# An antibody Fv against an HTH hxlR-type domain-containing protein

Target, an HTH hxlR-type domain-containing protein from Actinomycetota: MPPGTLAQRLVELERRYAVSILYASYEGCTRFNEFQQALGEIPPGTLVQRLVELERAGVLRREVRDARPPLVEYVLTGDGLRLRSVVDALAVWARA

Starting Fv, numbered sequentially along each chain: VH: QVQLQESGAEVMKPGASVKISCKATGYSTKFPKMEWVKQRPGHGLEWIGEISLYDGYTYYNEKFKGKATFTADTSSNTAYMQLSSLTSEDSAVYYCARSYSSSIYWGQGTTLTVSS VL: DIELTQSPATLSVTPGDSVSLSCRASQSIDQRLHWYQQKSHESPRLLIKYADFLESGIPSRFSGSGSGTDFTLSINSVETEDFGMYFCQQKYSFPRTFGGGTKLEIK

Folding the sequences together gives this model.
């Protein structure tokens, strides 16, 4: 187990679909329906929960725009951007 | 690598409409969003809006509502922008851009000239 | 709309000089600011994303800094290929907006 504060930050990334959601975010997804389509078989309730967890981890931020119905986006933070190299390395490993 | 290829330059009369295309080519061309940007000399860059290629959702800069209309054909990875009721103020270079949260690729630009 | 004010409008330098370009936002945009280079008759090219993250393939002489309302693009030892226009863009809110640009030209 990683020590203290590191384990706290890693918990949200260790959840099923978390890294896939980040990959979709790097590819440009921001709206719930875009993530749903990009990930395919993720249950909608699970997707909601993962997005909340990634926001809590400081990786995404939920933003609400004036529209009808309201436009909700989950956008990458600076910390989320810094994770790009980690996600890329996992993708390389997964293809090997 | 991904490339964005826009349709060629257009010369149009005031009052007409024009449709500009932007096709993504190369490997791994599936992507969720396309943005459109206008550039006039002396006026810099103006964001027109974006379209989701996954579900067709559009967001327009208020300045361009009624002027610009976005559509897309996901089977051909092509986005379209129609400009209506052209005036001389619509003369500009129009770029499409593939929108990433972490990066962006630009088309080569489409020059539109509106003159009588 | 969030206004981005770039200064100076024009910066004349000799190759080898180090320079800084300023972009100021009319309200806080955290670090959601991106820098582009545009050479004559070319499309913009992304240099810096999220204020300080260098885009892959961009030379390390480019760097960015800032948060909130005040942002800086720095070029250490300007090279001849660096002359052109530089724009900042915010992706904090809709509509996305660009600064008016800084022209970097040879003295």
């Amino acid at each position: 187990m990683p020590p203290g504060t590191l384990a706290q930050r890693l918990v949200e990334l260790e959840r099923r679909y978390a890294v896939s959601i980040l990959y979709a975010s790097y590819e440009g997804c921001t709206r719930f329906n875009e993530f749903q389509q990009a990930l395919g078989e993720i249950p909608p309730g699970t997707l909601v929960q993962r997005l909340v967890e990634l926001e809590r981890a400081g990786v995404l931020r939920r933003e609400v725009r004036d529209a009808r119905p309201p436009l909700v986006e989950y956008v990458l933070t600076g910390d989320g951007l810094r994770l790009r190299s980690v996600v890329d390395a996992l993708a390389v490993w997964a293809r090997a | 690598q991904v490339q964005l290829q826009e349709s060629g330059a257009e010369v149009m009369k005031p009052g007409a409409s024009v449709k500009i295309s932007c096709k993504a080519t190369g490997y791994s061309t599936k992507f969720p969003k396309m943005e459109w940007v206008k550039q006039r000399p002396g006026h810099g860059l103006e964001w027109i809006g974006e379209i989701s290629l996954y579900d067709g959702y559009t967001y327009y800069n208020e300045k361009f509502k009624g002027k610009a209309t976005f559509t897309a054909d996901t089977s051909s990875n092509t986005a379209y922008m129609q400009l209506s009721s052209l005036t001389s103020e619509d003369s500009a270079v129009y770029y499409c851009a593939r929108s990433y949260s972490s990066s962006i690729y630009w088309g080569q630009g489409t020059t539109l000239t509106v003159s009588s | 709309d969030i206004e981005l004010t770039q200064s100076p409008a024009t910066l004349s330098v000799t190759p080898g000089d180090s320079v800084s370009l300023s972009c100021r936002a009319s309200q806080s945009i955290d670090q959601r600011l991106h820098w582009y280079q545009q050479k004559s008759h070319e499309s913009p090219r992304l240099l810096i994303k999220y204020a300080d993250f260098l885009e892959s393939g961009i030379p390390s002489r480019f760097s960015g800094s800032g948060s909130g309302t005040d942002f800086t693009l720095s070029i250490n030892s300007v090279e001849t290929e660096d002359f052109g226009m530089y724009f900042c863009q915010q992706k904090y809110s809709f509509p996305r907006t660009f600064g008016g640009g800084t022209k970097l030209e040879i003295k």

All structures and binding outcomes here are computed predictions, with no affinity measurements behind them.

## CDR-H1 and target Thr30

The VH K33Y, VL S93A variant probably binds far less strongly. In CDR-H1, Lys33 hydrogen-bonds to target Thr30 and the Gly28 backbone and forms a salt bridge with Glu34, whereas Ser93 in CDR-L3 only grazes target Arg65. The variant cannot be placed reliably on the target, and this trial alone cannot say which replacement is responsible.

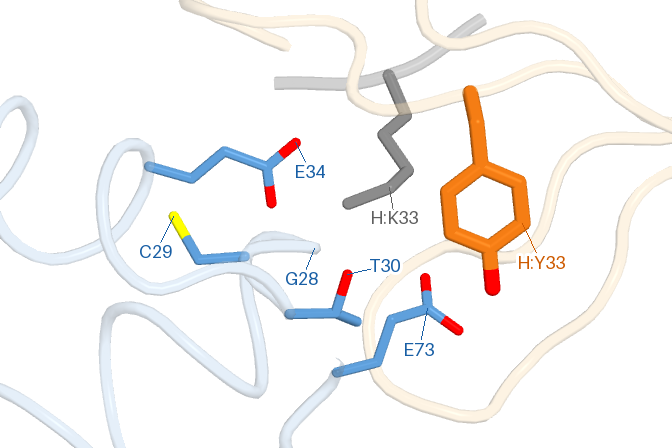
VH K33Y near target Gly28, Thr30 and Glu34, with the old side chain gray, the new one orange and target residues blue. In every panel, a dashed line is a polar contact in that particular model; the text counts only contacts that most of the models share.

Once VH K33N alone is in the sequence, predicted affinity is far lower. Again no dependable binding geometry emerges. Asparagine is short and tyrosine bulky, and neither is charged, which suggests that this site needs lysine's flexible reach and positive tip.

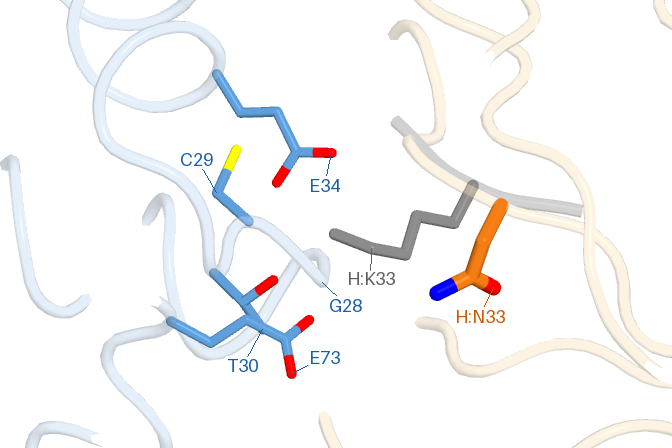
VH K33N near target Gly28, Thr30 and Glu34.

## Across the VH loops and into VL

After VH S101Q, the binder is expected to bind about as well as the parent sequence. Ser101 in CDR-H3 just brushes target Tyr26, while Gln101 makes backbone hydrogen bonds with Tyr26 and Arg84. Extra hydrogen bonds need not help, perhaps because they replace bonds to water.

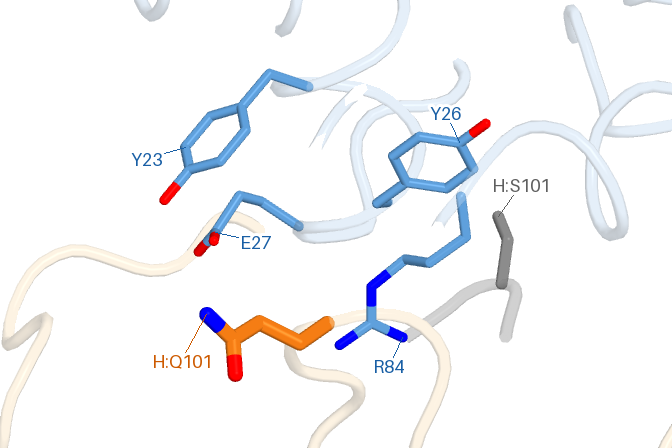
VH S101Q near target Tyr26 and Arg84, with the old binder laid onto the new pose.

Engineered into the parent sequence, VH Y57S loosens predicted binding. The CDR-H2 tyrosine lies against target Arg31 and Leu71. Serine keeps only a slight contact with Arg31, and the hydrogen bond from VH Ser52 to target Glu34 disappears. Lost nonpolar coverage is the likely cost.

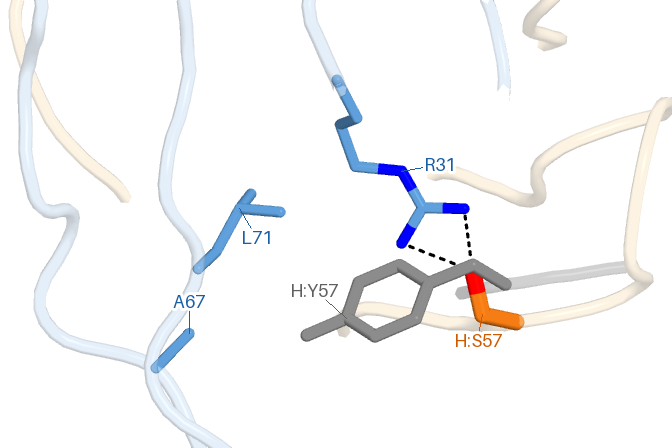
VH Y57S near target Arg31 and Leu71.

For VH Y57F with VL Q31H, the prediction is a neutral change. Phe57 retains the contacts with target Arg31 and Leu71 and adds Pro69, so the hydroxyl seems dispensable. In CDR-L1, His31 reaches target Thr77, Gly78 and Leu81, where glutamine has no stable contact, but the pair brings no net gain.

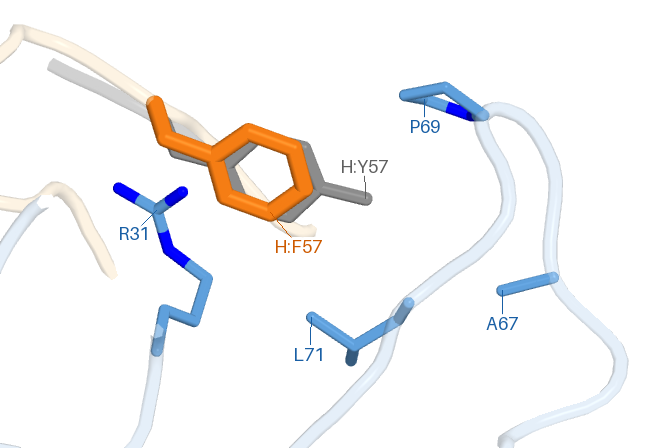
VH Y57F near target Arg31, Pro69 and Leu71.

The VH P32T variant is predicted to bind about as strongly as the parent sequence. Pro32 in CDR-H1 rests against target Glu27, Gly28 and Cys29, which threonine only skims. That close fit apparently contributes little.

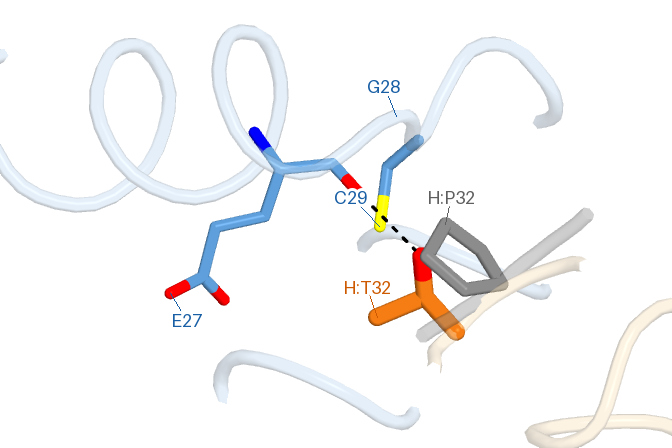
VH P32T near target Glu27, Gly28 and Cys29.

The VH Y57V, Y59W, S102G variant probably binds as strongly too. Val57 trades target Arg31 and Leu71 for Pro69. Nearby, Tyr59 covers just Leu71, but Trp59 covers all three and hydrogen-bonds to the Pro69 backbone, plausibly compensating for the smaller valine. Gly102 gives up serine's faint CDR-H3 contacts, and VL Phe94 leaves target Arg65 and Glu73.

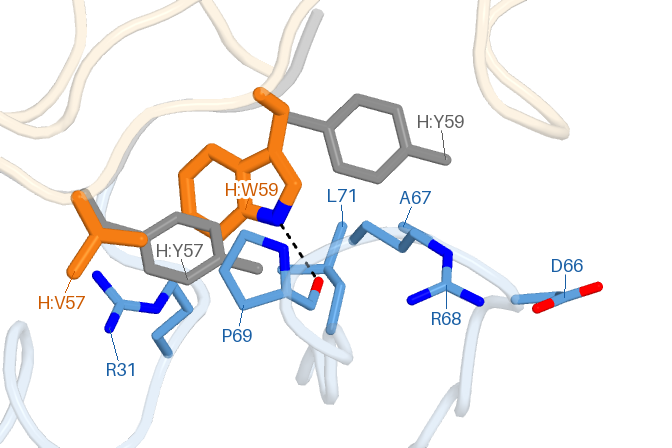
VH Y59W and Y57V near target Arg31, Pro69 and Leu71.

Once VH Y54K and VL S93R are in the sequence, computed affinity falls. Tyr54 in CDR-H2 nestles against target Cys29, Glu34, Gln37 and Ala38; lysine hardly reaches them and forms no salt bridge. Arg93, like serine, only grazes target Arg65. Lost ring packing could explain the drop, as could added positive charge near Arg65.

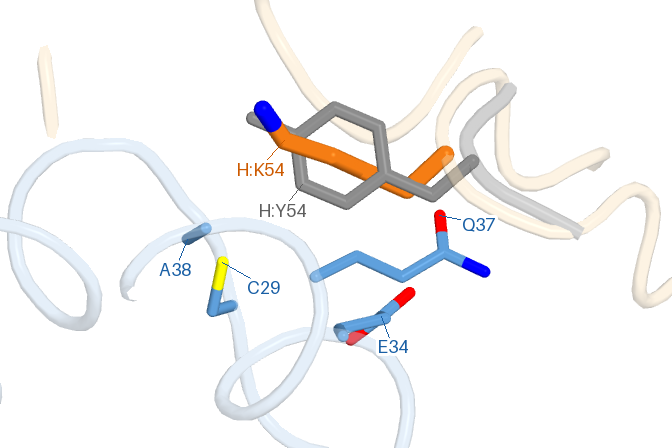
VH Y54K near target Cys29, Glu34, Gln37 and Ala38.

After VH P32S, VH D55N and VL F94L, the binder shows a large predicted loss in affinity. These alter Pro32's fit against target residues 27–29, the charge that pairs Asp55 in CDR-H2 with target Arg31, and the CDR-L3 ring against target Arg65 and Glu73. No trustworthy complex results, so the causes cannot be separated. None of the replacements so far is carried forward.

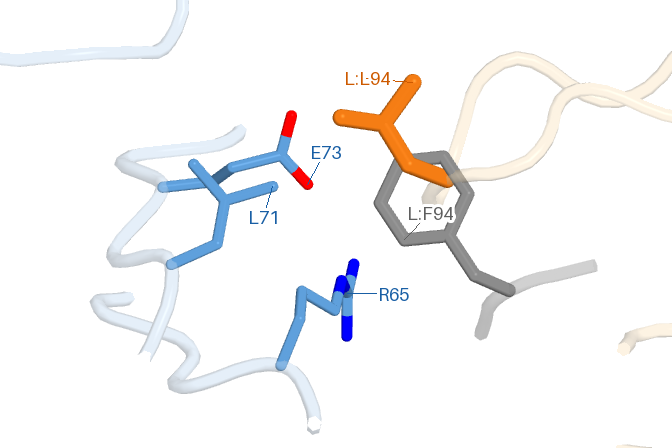
VL F94L near target Arg65, Leu71 and Glu73.

## CDR-L1 and target Arg61

Engineered into the parent sequence, VL Q31D and R32Q tighten predicted binding. Arg32 pairs with target Glu63 and touches Val75, but also sits close to positively charged Arg61. Gln32 instead hydrogen-bonds to the target's Leu76 backbone, while Asp31 makes slight new contacts with Gly78 and Arg82. VL Asp30 loses its salt bridge to Arg61, yet a less positive loop may suit this arginine-rich surface better overall. Both replacements enter the parent sequence.

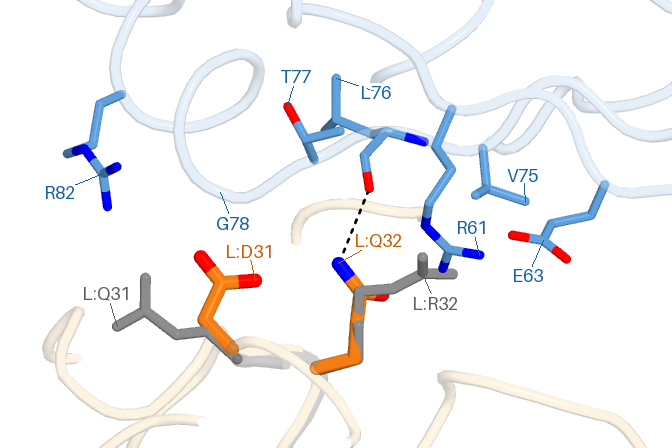
VL R32Q and Q31D near target Arg61, Glu63, Leu76 and Arg82.

## CDR-H3 and the surrounding loops

For VH D55N, Y100L and S102L, the prediction is a setback. Asn55 loses the salt bridge to target Arg31. In CDR-H3, Leu100 loses tyrosine's contact with target Glu27, while Leu102 fits against Leu81 and Arg84 more closely than serine does. Both variants containing D55N fare poorly, which implicates the salt bridge without isolating it.

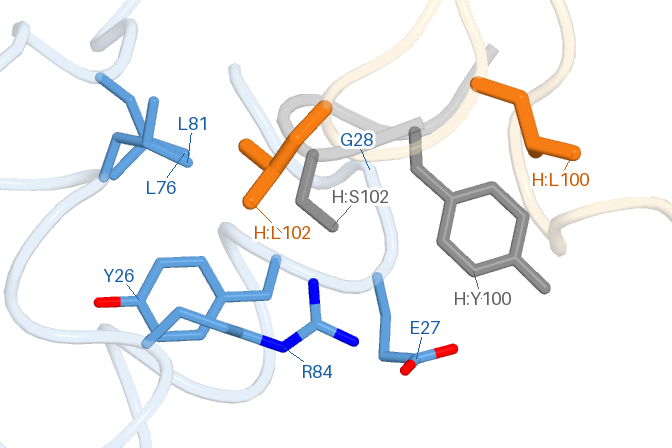
VH S102L and Y100L near target Glu27, Leu81 and Arg84.

The VH Y100Q, VH S101Q, VL F53I variant is predicted to bind more strongly than the parent sequence. Gln100 also lets go of target Glu27, so that tyrosine appears nonessential. Residue 101 moves from target Leu76 to lie against Arg84, bonding to it through the backbone. In CDR-L2, Ile53 keeps phenylalanine's contacts with target Leu81 and Arg82 and adds Gly78. VH Thr29, Phe31 and Ser102 gain contacts as well, suggesting a broader resettling. S101Q alone is neutral in the starting design, and no single replacement can take the credit. All three are carried forward.

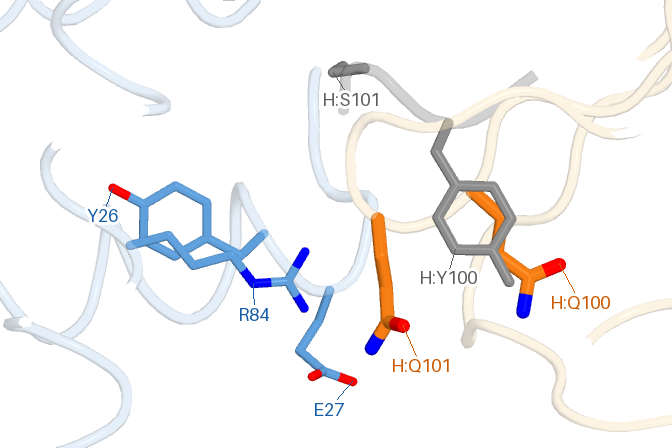
VH S101Q and Y100Q near target Tyr26, Glu27 and Arg84, with the old binder laid onto the new pose.

The VH F31Y variant probably binds as strongly as the parent sequence. Either CDR-H1 ring covers target Cys29 and Glu34, with tyrosine exchanging Gln37 for Gly28 and Ala38. Hydrogen bonds from VH Tyr54 and Gln101 lapse without a clear net cost. Phe31 stays.

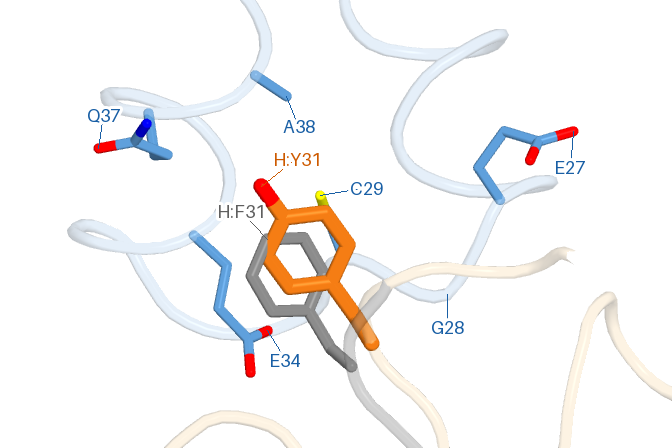
VH F31Y near target Cys29, Glu34, Gln37 and Ala38.

Once VH M34S, VH Q101S and VL R96K are in the sequence, predicted affinity is essentially unchanged. CDR-H1 residue 34 has no lasting target contact either way. Ser101 keeps the backbone bond to target Arg84, so that bond does not require glutamine. In CDR-L3, Lys96 loses arginine's salt bridge to target Glu63 but also escapes the like charges of Arg61 and Arg65, perhaps an even trade. These replacements are not kept.

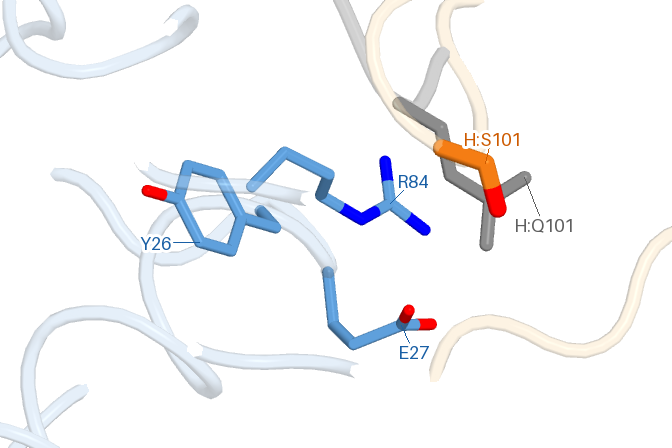
VH Q101S near target Tyr26, Glu27 and Arg84.

## CDR-L3 and target Arg65

After VL F94E, the binder shows a predicted gain in affinity over the parent sequence. Phe94 lies against target Glu63 and Arg65. Glutamate still lies along Arg65, now adding a salt bridge to it and a hydrogen bond to the Asp66 backbone. VH Tyr59 also gains a hydrogen bond to target Glu73. Pairing with the arginine's charge seems to beat merely covering it, and Glu94 joins the parent sequence.

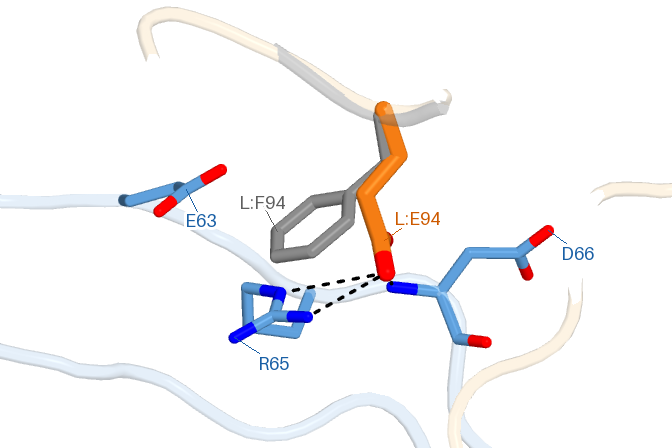
VL F94E near target Glu63, Arg65 and Asp66.

Engineered into this parent sequence, VL R96E loosens predicted binding. Arg96 bridges to target Glu63 despite being near Arg65, whereas Glu96 engages neither. VL Glu94 now sits close to the like charges of target Glu63 and Glu73, and the VH Tyr59 bond to Glu73 is lost.

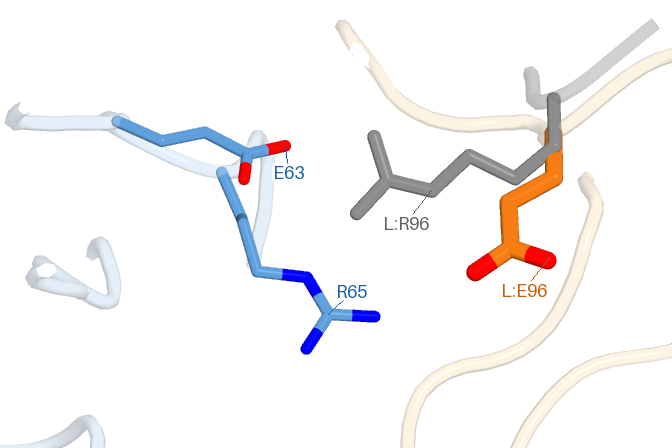
VL R96E near target Glu63 and Arg65.

For VL R96D, the prediction is likewise a setback. The shorter acid also makes no stable target contact, the same repulsions appear, and Glu94 loses its bond to the target's Asp66 backbone. Since lysine is tolerated in the earlier combination without a salt bridge, position 96 may matter chiefly for balancing nearby negative charge.

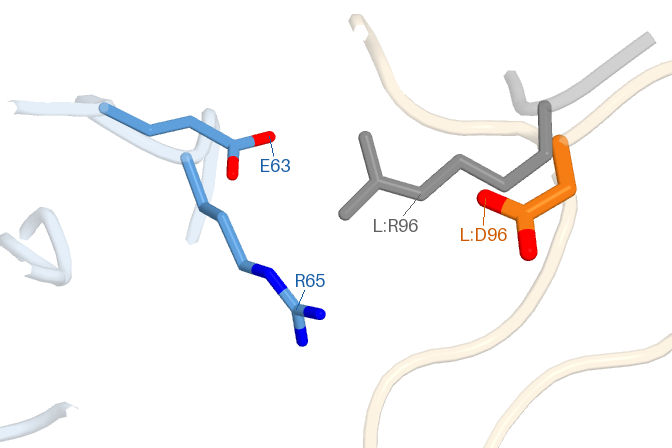
VL R96D near target Glu63 and Arg65.

The VH Y54S, VH Q101M, VL E94Y variant is predicted to bind less strongly than the parent sequence. Tyr54 by now only skims target Asn33 and Gln37, and serine only skims Glu34. Met101 retains the backbone bond to target Arg84 and rests against it. Tyr94 hydrogen-bonds to target Arg65 and Glu73 but surrenders the salt bridge and the Asp66 bond. The result fits a preference for glutamate at 94, though the other replacements may contribute.

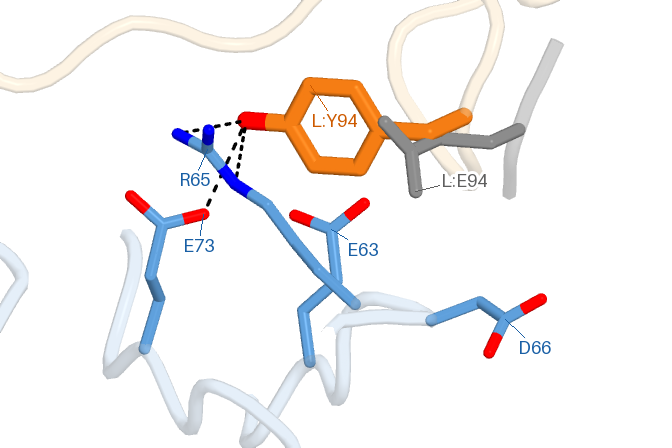
VL E94Y near target Glu63, Arg65, Asp66 and Glu73.

## What the target wants

The best design overall carries VH Y100Q and S101Q with VL Q31D, R32Q, F53I and F94E. It has a confidently modelled interface and is predicted to bind far more strongly than the starting Fv.

Its sequence: VH: QVQLQESGAEVMKPGASVKISCKATGYSTKFPKMEWVKQRPGHGLEWIGEISLYDGYTYYNEKFKGKATFTADTSSNTAYMQLSSLTSEDSAVYYCARSQQSSIYWGQGTTLTVSS VL: DIELTQSPATLSVTPGDSVSLSCRASQSIDDQLHWYQQKSHESPRLLIKYADILESGIPSRFSGSGSGTDFTLSINSVETEDFGMYFCQQKYSEPRTFGGGTKLEIK

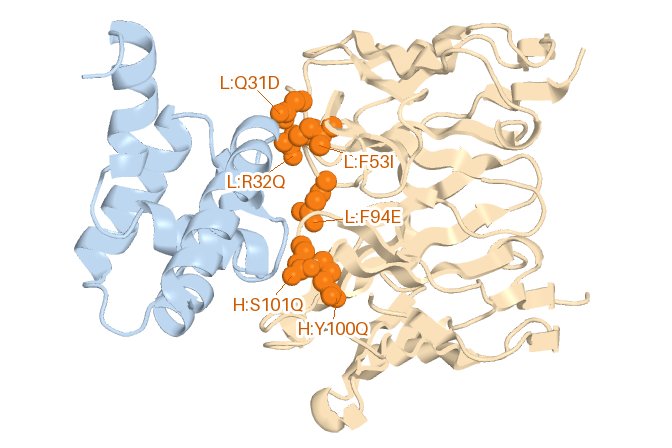
The whole final complex, with the target pale blue, the binder pale orange and side chains that differ from the start as orange spheres.

In VH, the predictions favor lysine at 33 beside target Thr30, and bulky nonpolar coverage of target Arg31 and Leu71 from positions 57 and 59. Less directly, they support aspartate at 55, paired with Arg31, and tyrosine at 54. Position 101 reaches target Arg84 through its backbone and accepts either serine or glutamine.

In VL, they favor glutamate at 94 against target Arg65, with a positive residue at 96. They also favor the acidic and neutral pair Asp31 and Gln32 near target Gly78 and Arg61. The best design covers target Leu81 with VL Tyr50 and Ile53, and pairs VL Asp52 with Arg82, although the separate contributions of these residues are untested.

The predictions argue against replacing VH Lys33, shrinking VH 57 without compensating bulk, and placing an acid at VL 96 beside Glu94. Because the target's arginines lie among acidic residues, each binder charge needs to suit its whole neighborhood.